An arginine on a surface loop of the target, an HDIG domain-containing protein, makes three hydrogen bonds to the backbone of a 63-residue minibinder and lies against two of its phenylalanines. That minibinder is our starting point. Every structure and binding outcome here is computed, and none has been checked by experiment.

Target: MKKAEALTLLEELGLPEHIIQHSIAVSEKAMEIAKQIQAAGHPIDLETVEIGALLHDIGRIKERGIPHAAAGGRILREHGLPEVIARIAETHSLNAFHPGSIEEKIVCYADKIIKGTQEMSVDDRFDIWMRRYGKSQLLISAKANVLKIEKELSELLTDG

Starting binder: LFEIFGKMTLEEFKKFMVWFFKFAKREIKKNGGNLPPETTAILAYLIDEPDMNPELADYDKQQ

Co-folded model of the target and the binder:
């Protein structure tokens, strides 16, 4: 699937424009990171990163009460997308934050450092959440997981 | 598990979110960051709604 086909799918399914713009920002950041890691000598499936990031929030077309990550995985499988792309969507939620592949980790990381379309540090992003919702163990644990991924990605950039 | 949120009107859901985040914040301070599992699951589900829904952005202005 190409970028234009992914964007058309989001528009046809009625994903709101501000979520599409967020997904584009996440995809651009994820591709920046993925290309750097690939240039450092590590295999990266760039199509999976680009398309997985573009489609990661597709589950937000469902009504309230349906968690968007799980719904996204189902929608993508129903539309015949590869399992690797469906997994990116279903593993990015704060409560079920379990990226496994390097492509999943890149997209999840990019998603956590983009608020709307604005990039910020992991610390700043989680400070916004903690100030708004309180310093819960949920957010403390999620931040630790994202920082671990940041360290892993940074090590790959220096390993080449 | 979150079916009730789909049965609410948008205005009912906004009121619930405002109440719930205030409630959760108080419980977090009182219990050192710990919440019951059901409350934690509701919090995790709701955290992304204000950032990704412009009709709910007014919650941010109360901070």
């Amino acid at each position: 699937m190409k970028k234009a086909e992914a964007l058309t799918l989001l528009e046809e399914l009625g994903l709101p424009e501000h979520i599409i713009q967020h997904s584009i920002a996440v995809s651009e950041k994820a591709m920046e990171i993925a290309k750097q890691i690939q240039a450092a000598g590590h295999p990266i499936d760039l199509e999976t990163v680009e398309i997985g990031a573009l489609l990661h929030d597709i589950g937000r077309i469902k009504e309230r009460g349906i968690p968007h990550a799980a719904a996204g995985g189902r929608i993508l499988r129903e539309h015949g997308l590869p399992e690797v792309i469906a997994r990116i969507a279903e593993t990015h939620s704060l409560n079920a934050f379990h990226p496994g592949s390097i492509e999943e980790k890149i997209v999840c990381y990019a998603d956590k450092i983009i608020k709307g379309t604005q990039e910020m540090s992991v610390d700043d992003r989680f400070d916004i959440w903690m100030r708004r919702y309180g310093k819960s163990q949920l957010l403390i644990s999620a931040k630790a997981n994202v920082l671990k991924i940041e360290k892993e990605l940074s090590e790959l950039l220096t390993d080449g | 598990l979150f079916e009730i949120f789909g049965k609410m009107t948008l205005e009912e859901f906004k009121k619930f979110m405002v109440w719930f985040f205030k409630f959760a914040k108080r419980e977090i301070k009182k219990n050192g960051g710990n919440l019951p599992p059901e409350t934690t699951a509701i919090l995790a589900y709701l955290i992304d709604e204000p950032d990704m829904n412009p009709e709910l952005a007014d919650y941010d202005k109360q901070q």

Each step mutates the best design so far and is compared with it.

## Step 1: D48E

Binder D48, in helix 3, forms a salt bridge with target R60. Is D48E likely to reinforce the interaction?

Result: Yes, it is predicted to, and E48 is kept. It packs against target S93 and L94 and pairs with K112 instead, probably thanks to glutamate's longer reach.

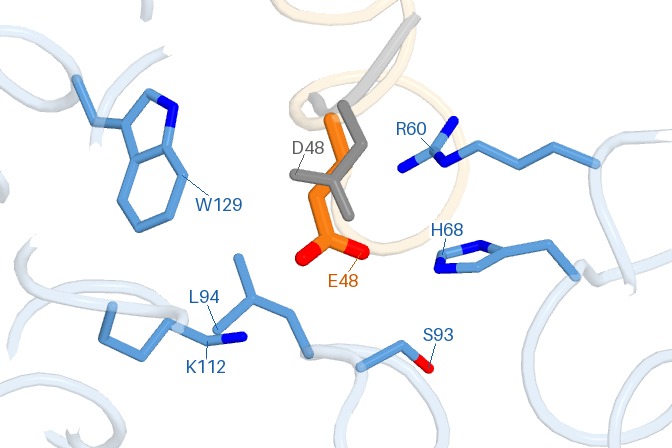
D48E near target R60, S93, L94 and K112, with the old side chain gray, the new one orange and target residues blue. The close-ups each come from a single predicted structure, whose polar contacts are dashed; the discussion ignores those that don't recur across predictions.

## Step 2: M8D

The backbone of binder loop residue M8 hydrogen-bonds to target R64. Is M8D deleterious to binding?

Result: Yes, predicted binding weakens, so M8 stays. The aspartate finds no lasting partner, and binder F2 and F5 lose contact with target P67 and R64, respectively, suggesting that the whole segment shifts.

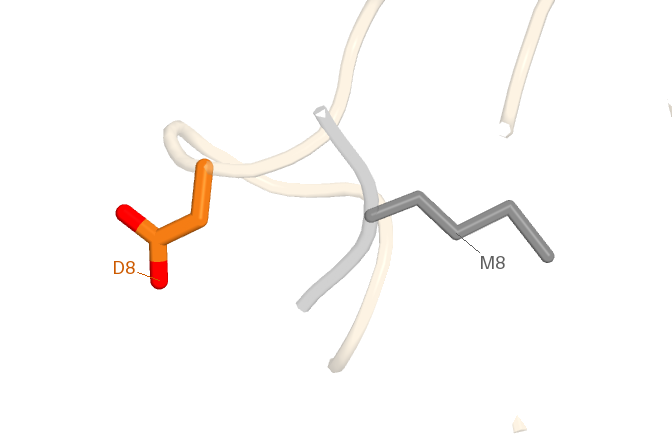
M8D, with the old binder laid onto the new pose.

## Step 3: M52K

M52, in binder helix 3, rests against target I19, H22 and R60, its backbone bonding to H18. Would M52K be preferred?

Result: Yes, it is predicted to bind better and is carried forward. The lysine keeps the backbone bond, hydrogen-bonds to target H22 and forms salt bridges with D57 and D111. Reaching those acids apparently outweighs repulsion from nearby R60.

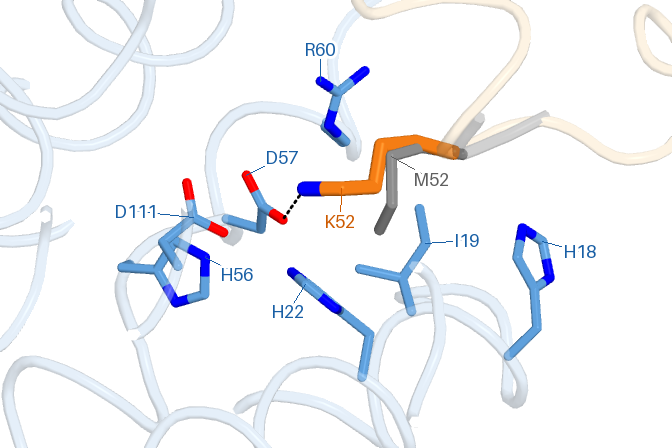
M52K among target H18, H22, D57, R60 and D111.

## Step 4: P54F

P54, in binder helix 4, leans on target H18. Is P54F likely to strengthen the interaction?

Result: No, predicted binding is badly undermined, and P54 stays. The variant cannot be placed reliably; proline's compact, rigid ring may matter here.

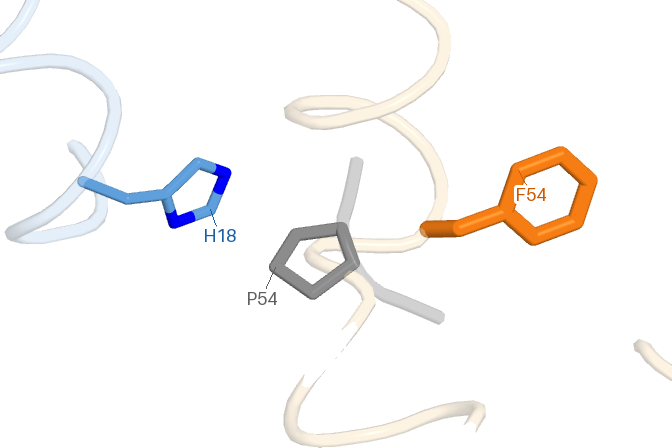
P54F laid onto the earlier pose, beside target H18.

## Step 5: F5Y

F5, in binder helix 1, lies against target R64 and G65, its backbone bonding to R64. Does F5Y harm binding?

Result: Yes, the predicted loss is large, so F5 remains. Tyrosine only grazes target G65, and binder T9 loses its bond to R64. Despite gains elsewhere, the extra hydroxyl seems hard to accommodate.

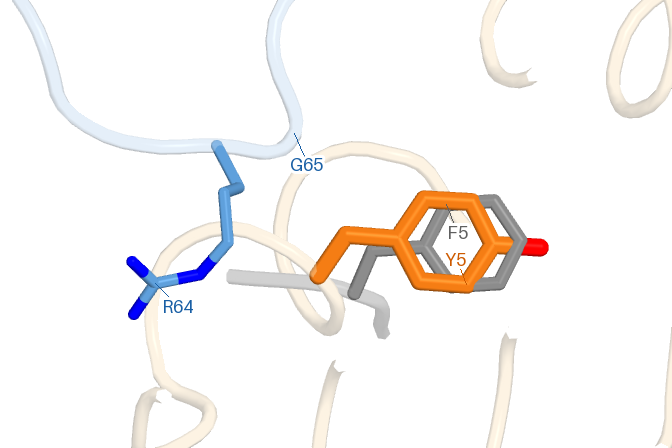
F5Y beside target R64 and G65.

## Step 6: I28L

I28, in binder helix 2, covers target loop residues G134, K135 and S136. Would I28L engage the target better?

Result: No, isoleucine is predicted to bind better and stays. Leucine loses target K135, suggesting that where the side chain branches matters.

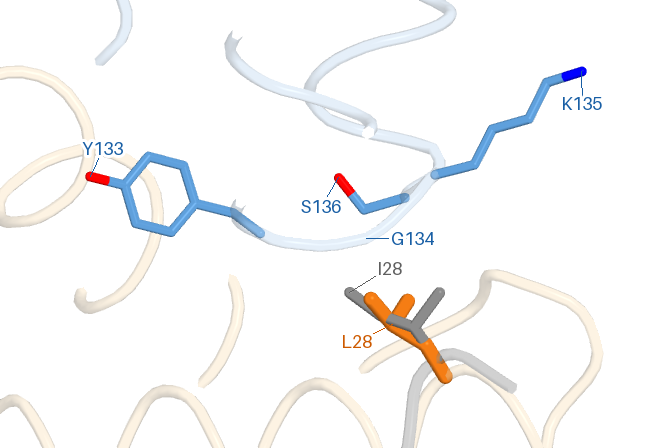
I28L against target G134, K135 and S136.

## Step 7: K61L

K61, in binder helix 4, has no persistent target contact. Is K61L likely to reinforce binding?

Result: No, modelled binding weakens, and the mutation is dropped. Leucine gains packing against target R132, so the contacts do not explain the loss.

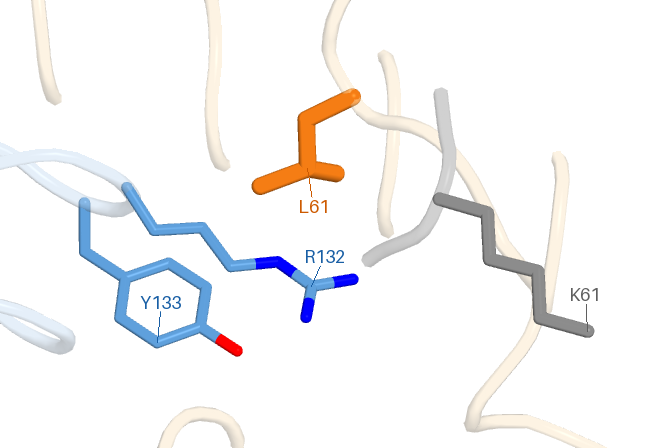
K61L near target R132 and Y133.

## Step 8: E48F

Binder E48 touches target S93 and L94, bonds to the L94 backbone and pairs with K112, close to like-charged D111. Is E48F deleterious?

Result: Yes, severely so in the prediction, and E48 stays. No dependable pose emerges, perhaps because phenylalanine can replace neither polar bond.

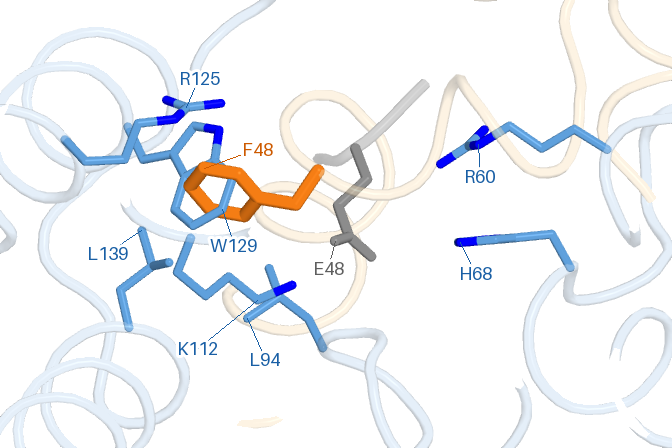
E48F laid onto the earlier pose, near target R60, L94 and K112.

## Step 9: L43R

L43, in binder helix 3, meets target L138. Would L43R be preferred?

Result: No, leucine is expected to bind far better and is retained. The variant's placement is uncertain; a charge probably suits this hydrophobic contact poorly.

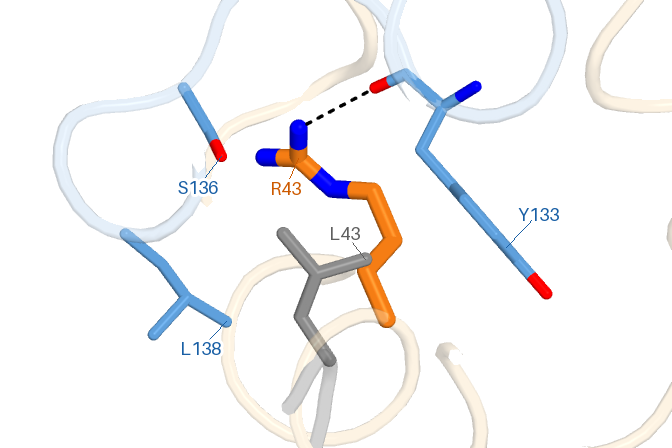
L43R near target Y133, S136 and L138.

## Step 10: K25R, L43P, Y45K and E48F

Binder K25, in helix 2, bonds to the target's R131 backbone and touches Y133 and G134. Binder Y45, in helix 3, contacts target G65 and P67, while L43 and E48 sit as before. Are K25R, L43P, Y45K and E48F together likely to strengthen the interaction?

Result: No, predicted binding falls sharply, with no reliable pose, and all four are dropped. E48F was damaging alone, and proline may disrupt helix 3, but their shares cannot be separated.

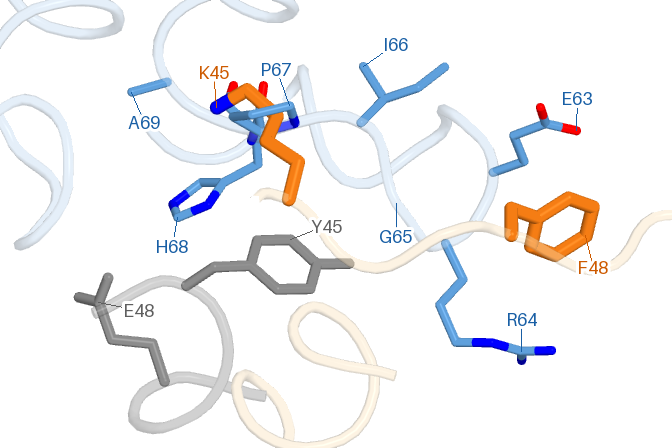
E48F and Y45K laid onto the earlier pose, near target G65, P67 and H68.

## Step 11: N53Q

Binder loop residue N53 only brushes target H18. Does N53Q hurt binding?

Result: Yes, the predicted damage is large, and N53 stays. The variant has no convincing pose. So faint a contact cannot explain this, though asparagine may shape the turn between helices.

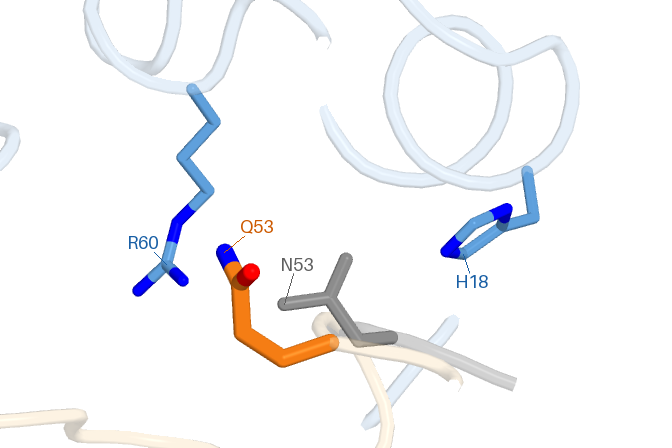
N53Q near target H18 and R60.

## Step 12: I28Y

Binder I28 still covers target G134 through S136. Would I28Y be the better partner?

Result: No, predicted binding favors keeping isoleucine. Tyrosine loses target G134, and binder K25 switches its hydrogen bond from target R131 to R132. As with leucine, the shape seems to fit this loop less well.

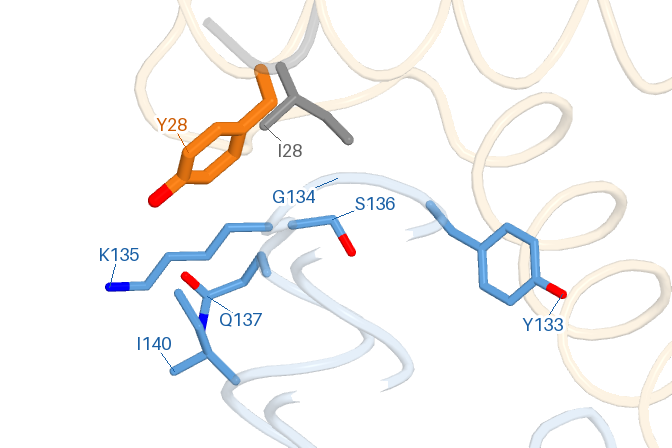
I28Y beside target G134, K135 and S136.

## Step 13: E48W

Binder E48 still holds target S93, L94 and K112. Is E48W likely to reinforce the interaction?

Result: No, modelled binding is greatly undermined, leaving no trustworthy pose, and E48 stays. Both aromatic substitutions suggest that this spot needs a slender, acidic side chain.

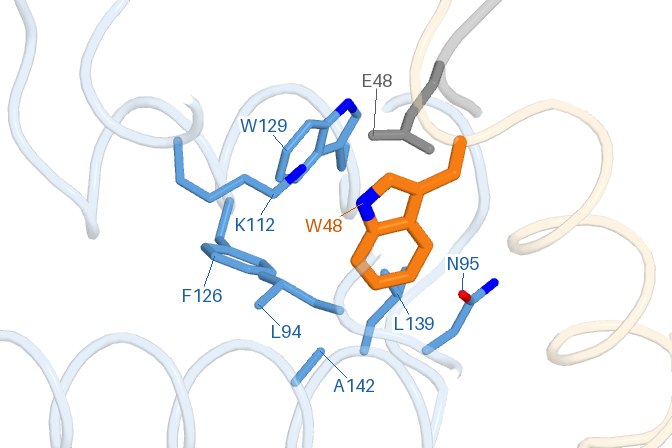
E48W among target L94, K112, W129 and L139.

## Step 14: F21L, P50V, D60L and K61E

Binder F21 (helix 2) packs against target Y133, which P50 (helix 3) grazes. In helix 4, D60 pairs with target R132, while K61 has no steady partner. Is combining F21L, P50V, D60L and K61E deleterious?

Result: No, it is predicted to be highly advantageous, and all four are kept. L21 still meets target Y133, V50 and L60 make only glancing contacts, and E61 makes no lasting one.

Binder E48 trades target K112 for R60, adds H68 and escapes D111, while binder D51 loses its hydrogen bond to target W129. The new surroundings of E48 may help, but no single mutation can take credit.

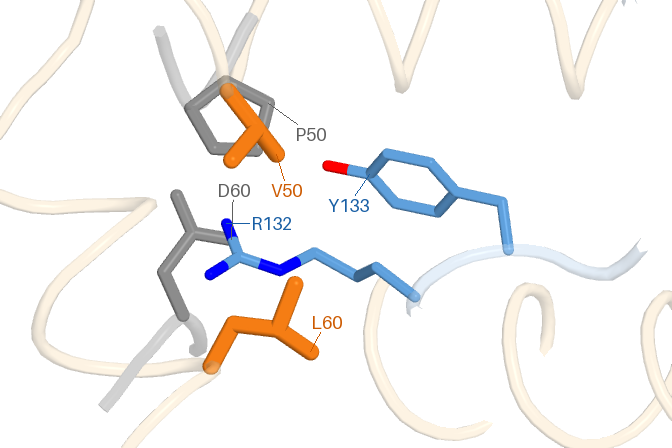
D60L and P50V near target R132 and Y133.

## Step 15: F13K, K25R, I28D and L35W

In binder helix 2, F13 rests on target R64, while K25 and I28 hold the stretch from R131 to S136. Binder loop residue L35 skims S136. Would a variant with F13K, K25R, I28D and L35W be preferred?

Result: No, the best design so far is predicted to bind far better and stands. K13 loses steady contact, R25 and W35 touch only lightly, and binder F5 releases target R64 and G65. D28 bonds to the target's K135 backbone, but loosening two patches probably outweighs that.

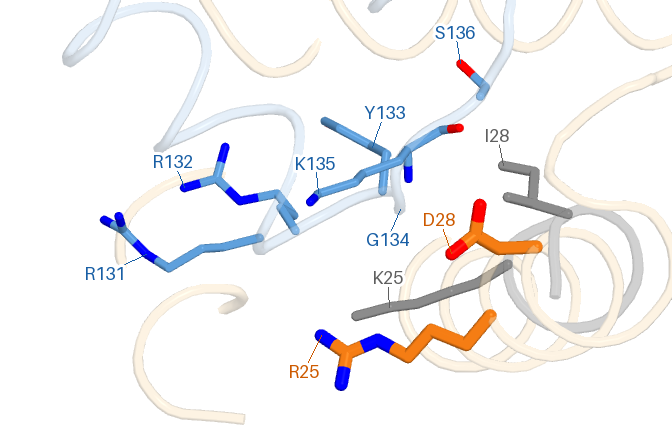
I28D and K25R along target R131 through S136.

## Step 16: L21V

Binder L21 sits against target Y133. Is L21V likely to strengthen binding?

Result: No, predicted binding is about the same, and L21 stays. Valine also reaches Y133, with some contacts shifting elsewhere, so a smaller hydrophobic residue seems sufficient.

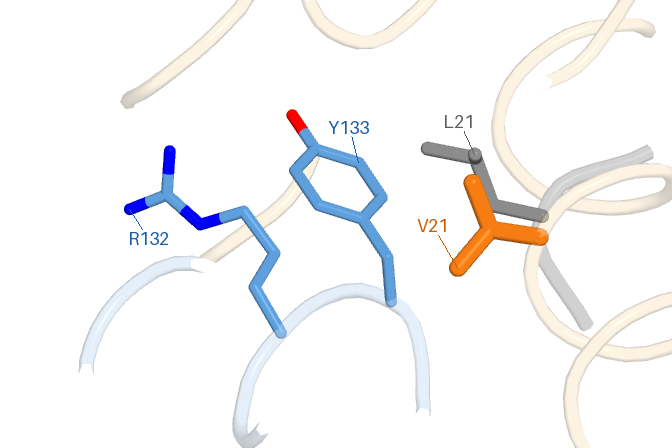
L21V near target R132 and Y133.

## Step 17: F2L

Binder F2, in the opening loop, lies on target G65 and P67. Is F2L deleterious?

Result: No, it is predicted to be roughly neutral, and F2 stays. Although binder E48 loses its salt bridge to target R60, leucine keeps both local contacts, suggesting the ring is dispensable.

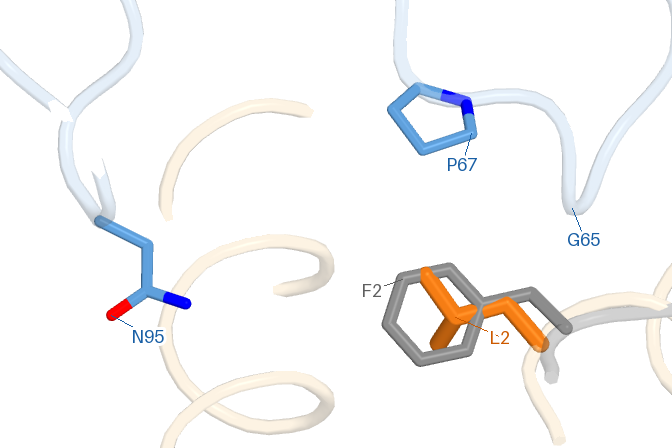
F2L near target G65, P67 and N95.

## What the target wants

The best design overall carries F21L, D48E, P50V, M52K, D60L and K61E. It has a confidently modelled interface and is predicted to bind far better than the start.

Final binder: LFEIFGKMTLEEFKKFMVWFLKFAKREIKKNGGNLPPETTAILAYLIEEVDKNPELADYLEQQ

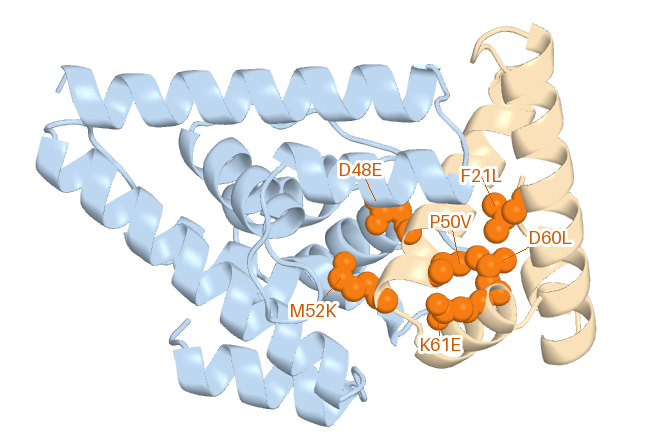
The final complex, with the target pale blue, the binder pale orange and side chains that differ from the start as orange spheres.

The predictions favor matched charges along binder helix 3: glutamate at 48 near target R60 and L94, and lysine at 52 reaching target D57. Binder E49 and D51, neither varied here, pair with target R60 and R125. The same helix supplies hydrophobic packing, with L43 on target L138 and the unvaried I47 among target L94, W129, Y133 and L139.

On either side, they favor keeping binder F5 and M8 at the target's R64 loop and isoleucine at 28 against its G134 to S136 loop. Binder positions 2 and 21 accept smaller hydrophobic residues, and the gain from L21, V50, L60 and E61 is supported only as a set.

The changes to avoid, by these predictions, are aromatics at 48, arginine at 43, aspartate at 8, leucine at 61, tyrosine at 28 and phenylalanine at 54. Even the conservative-looking F5Y, I28L and N53Q are expected to weaken binding.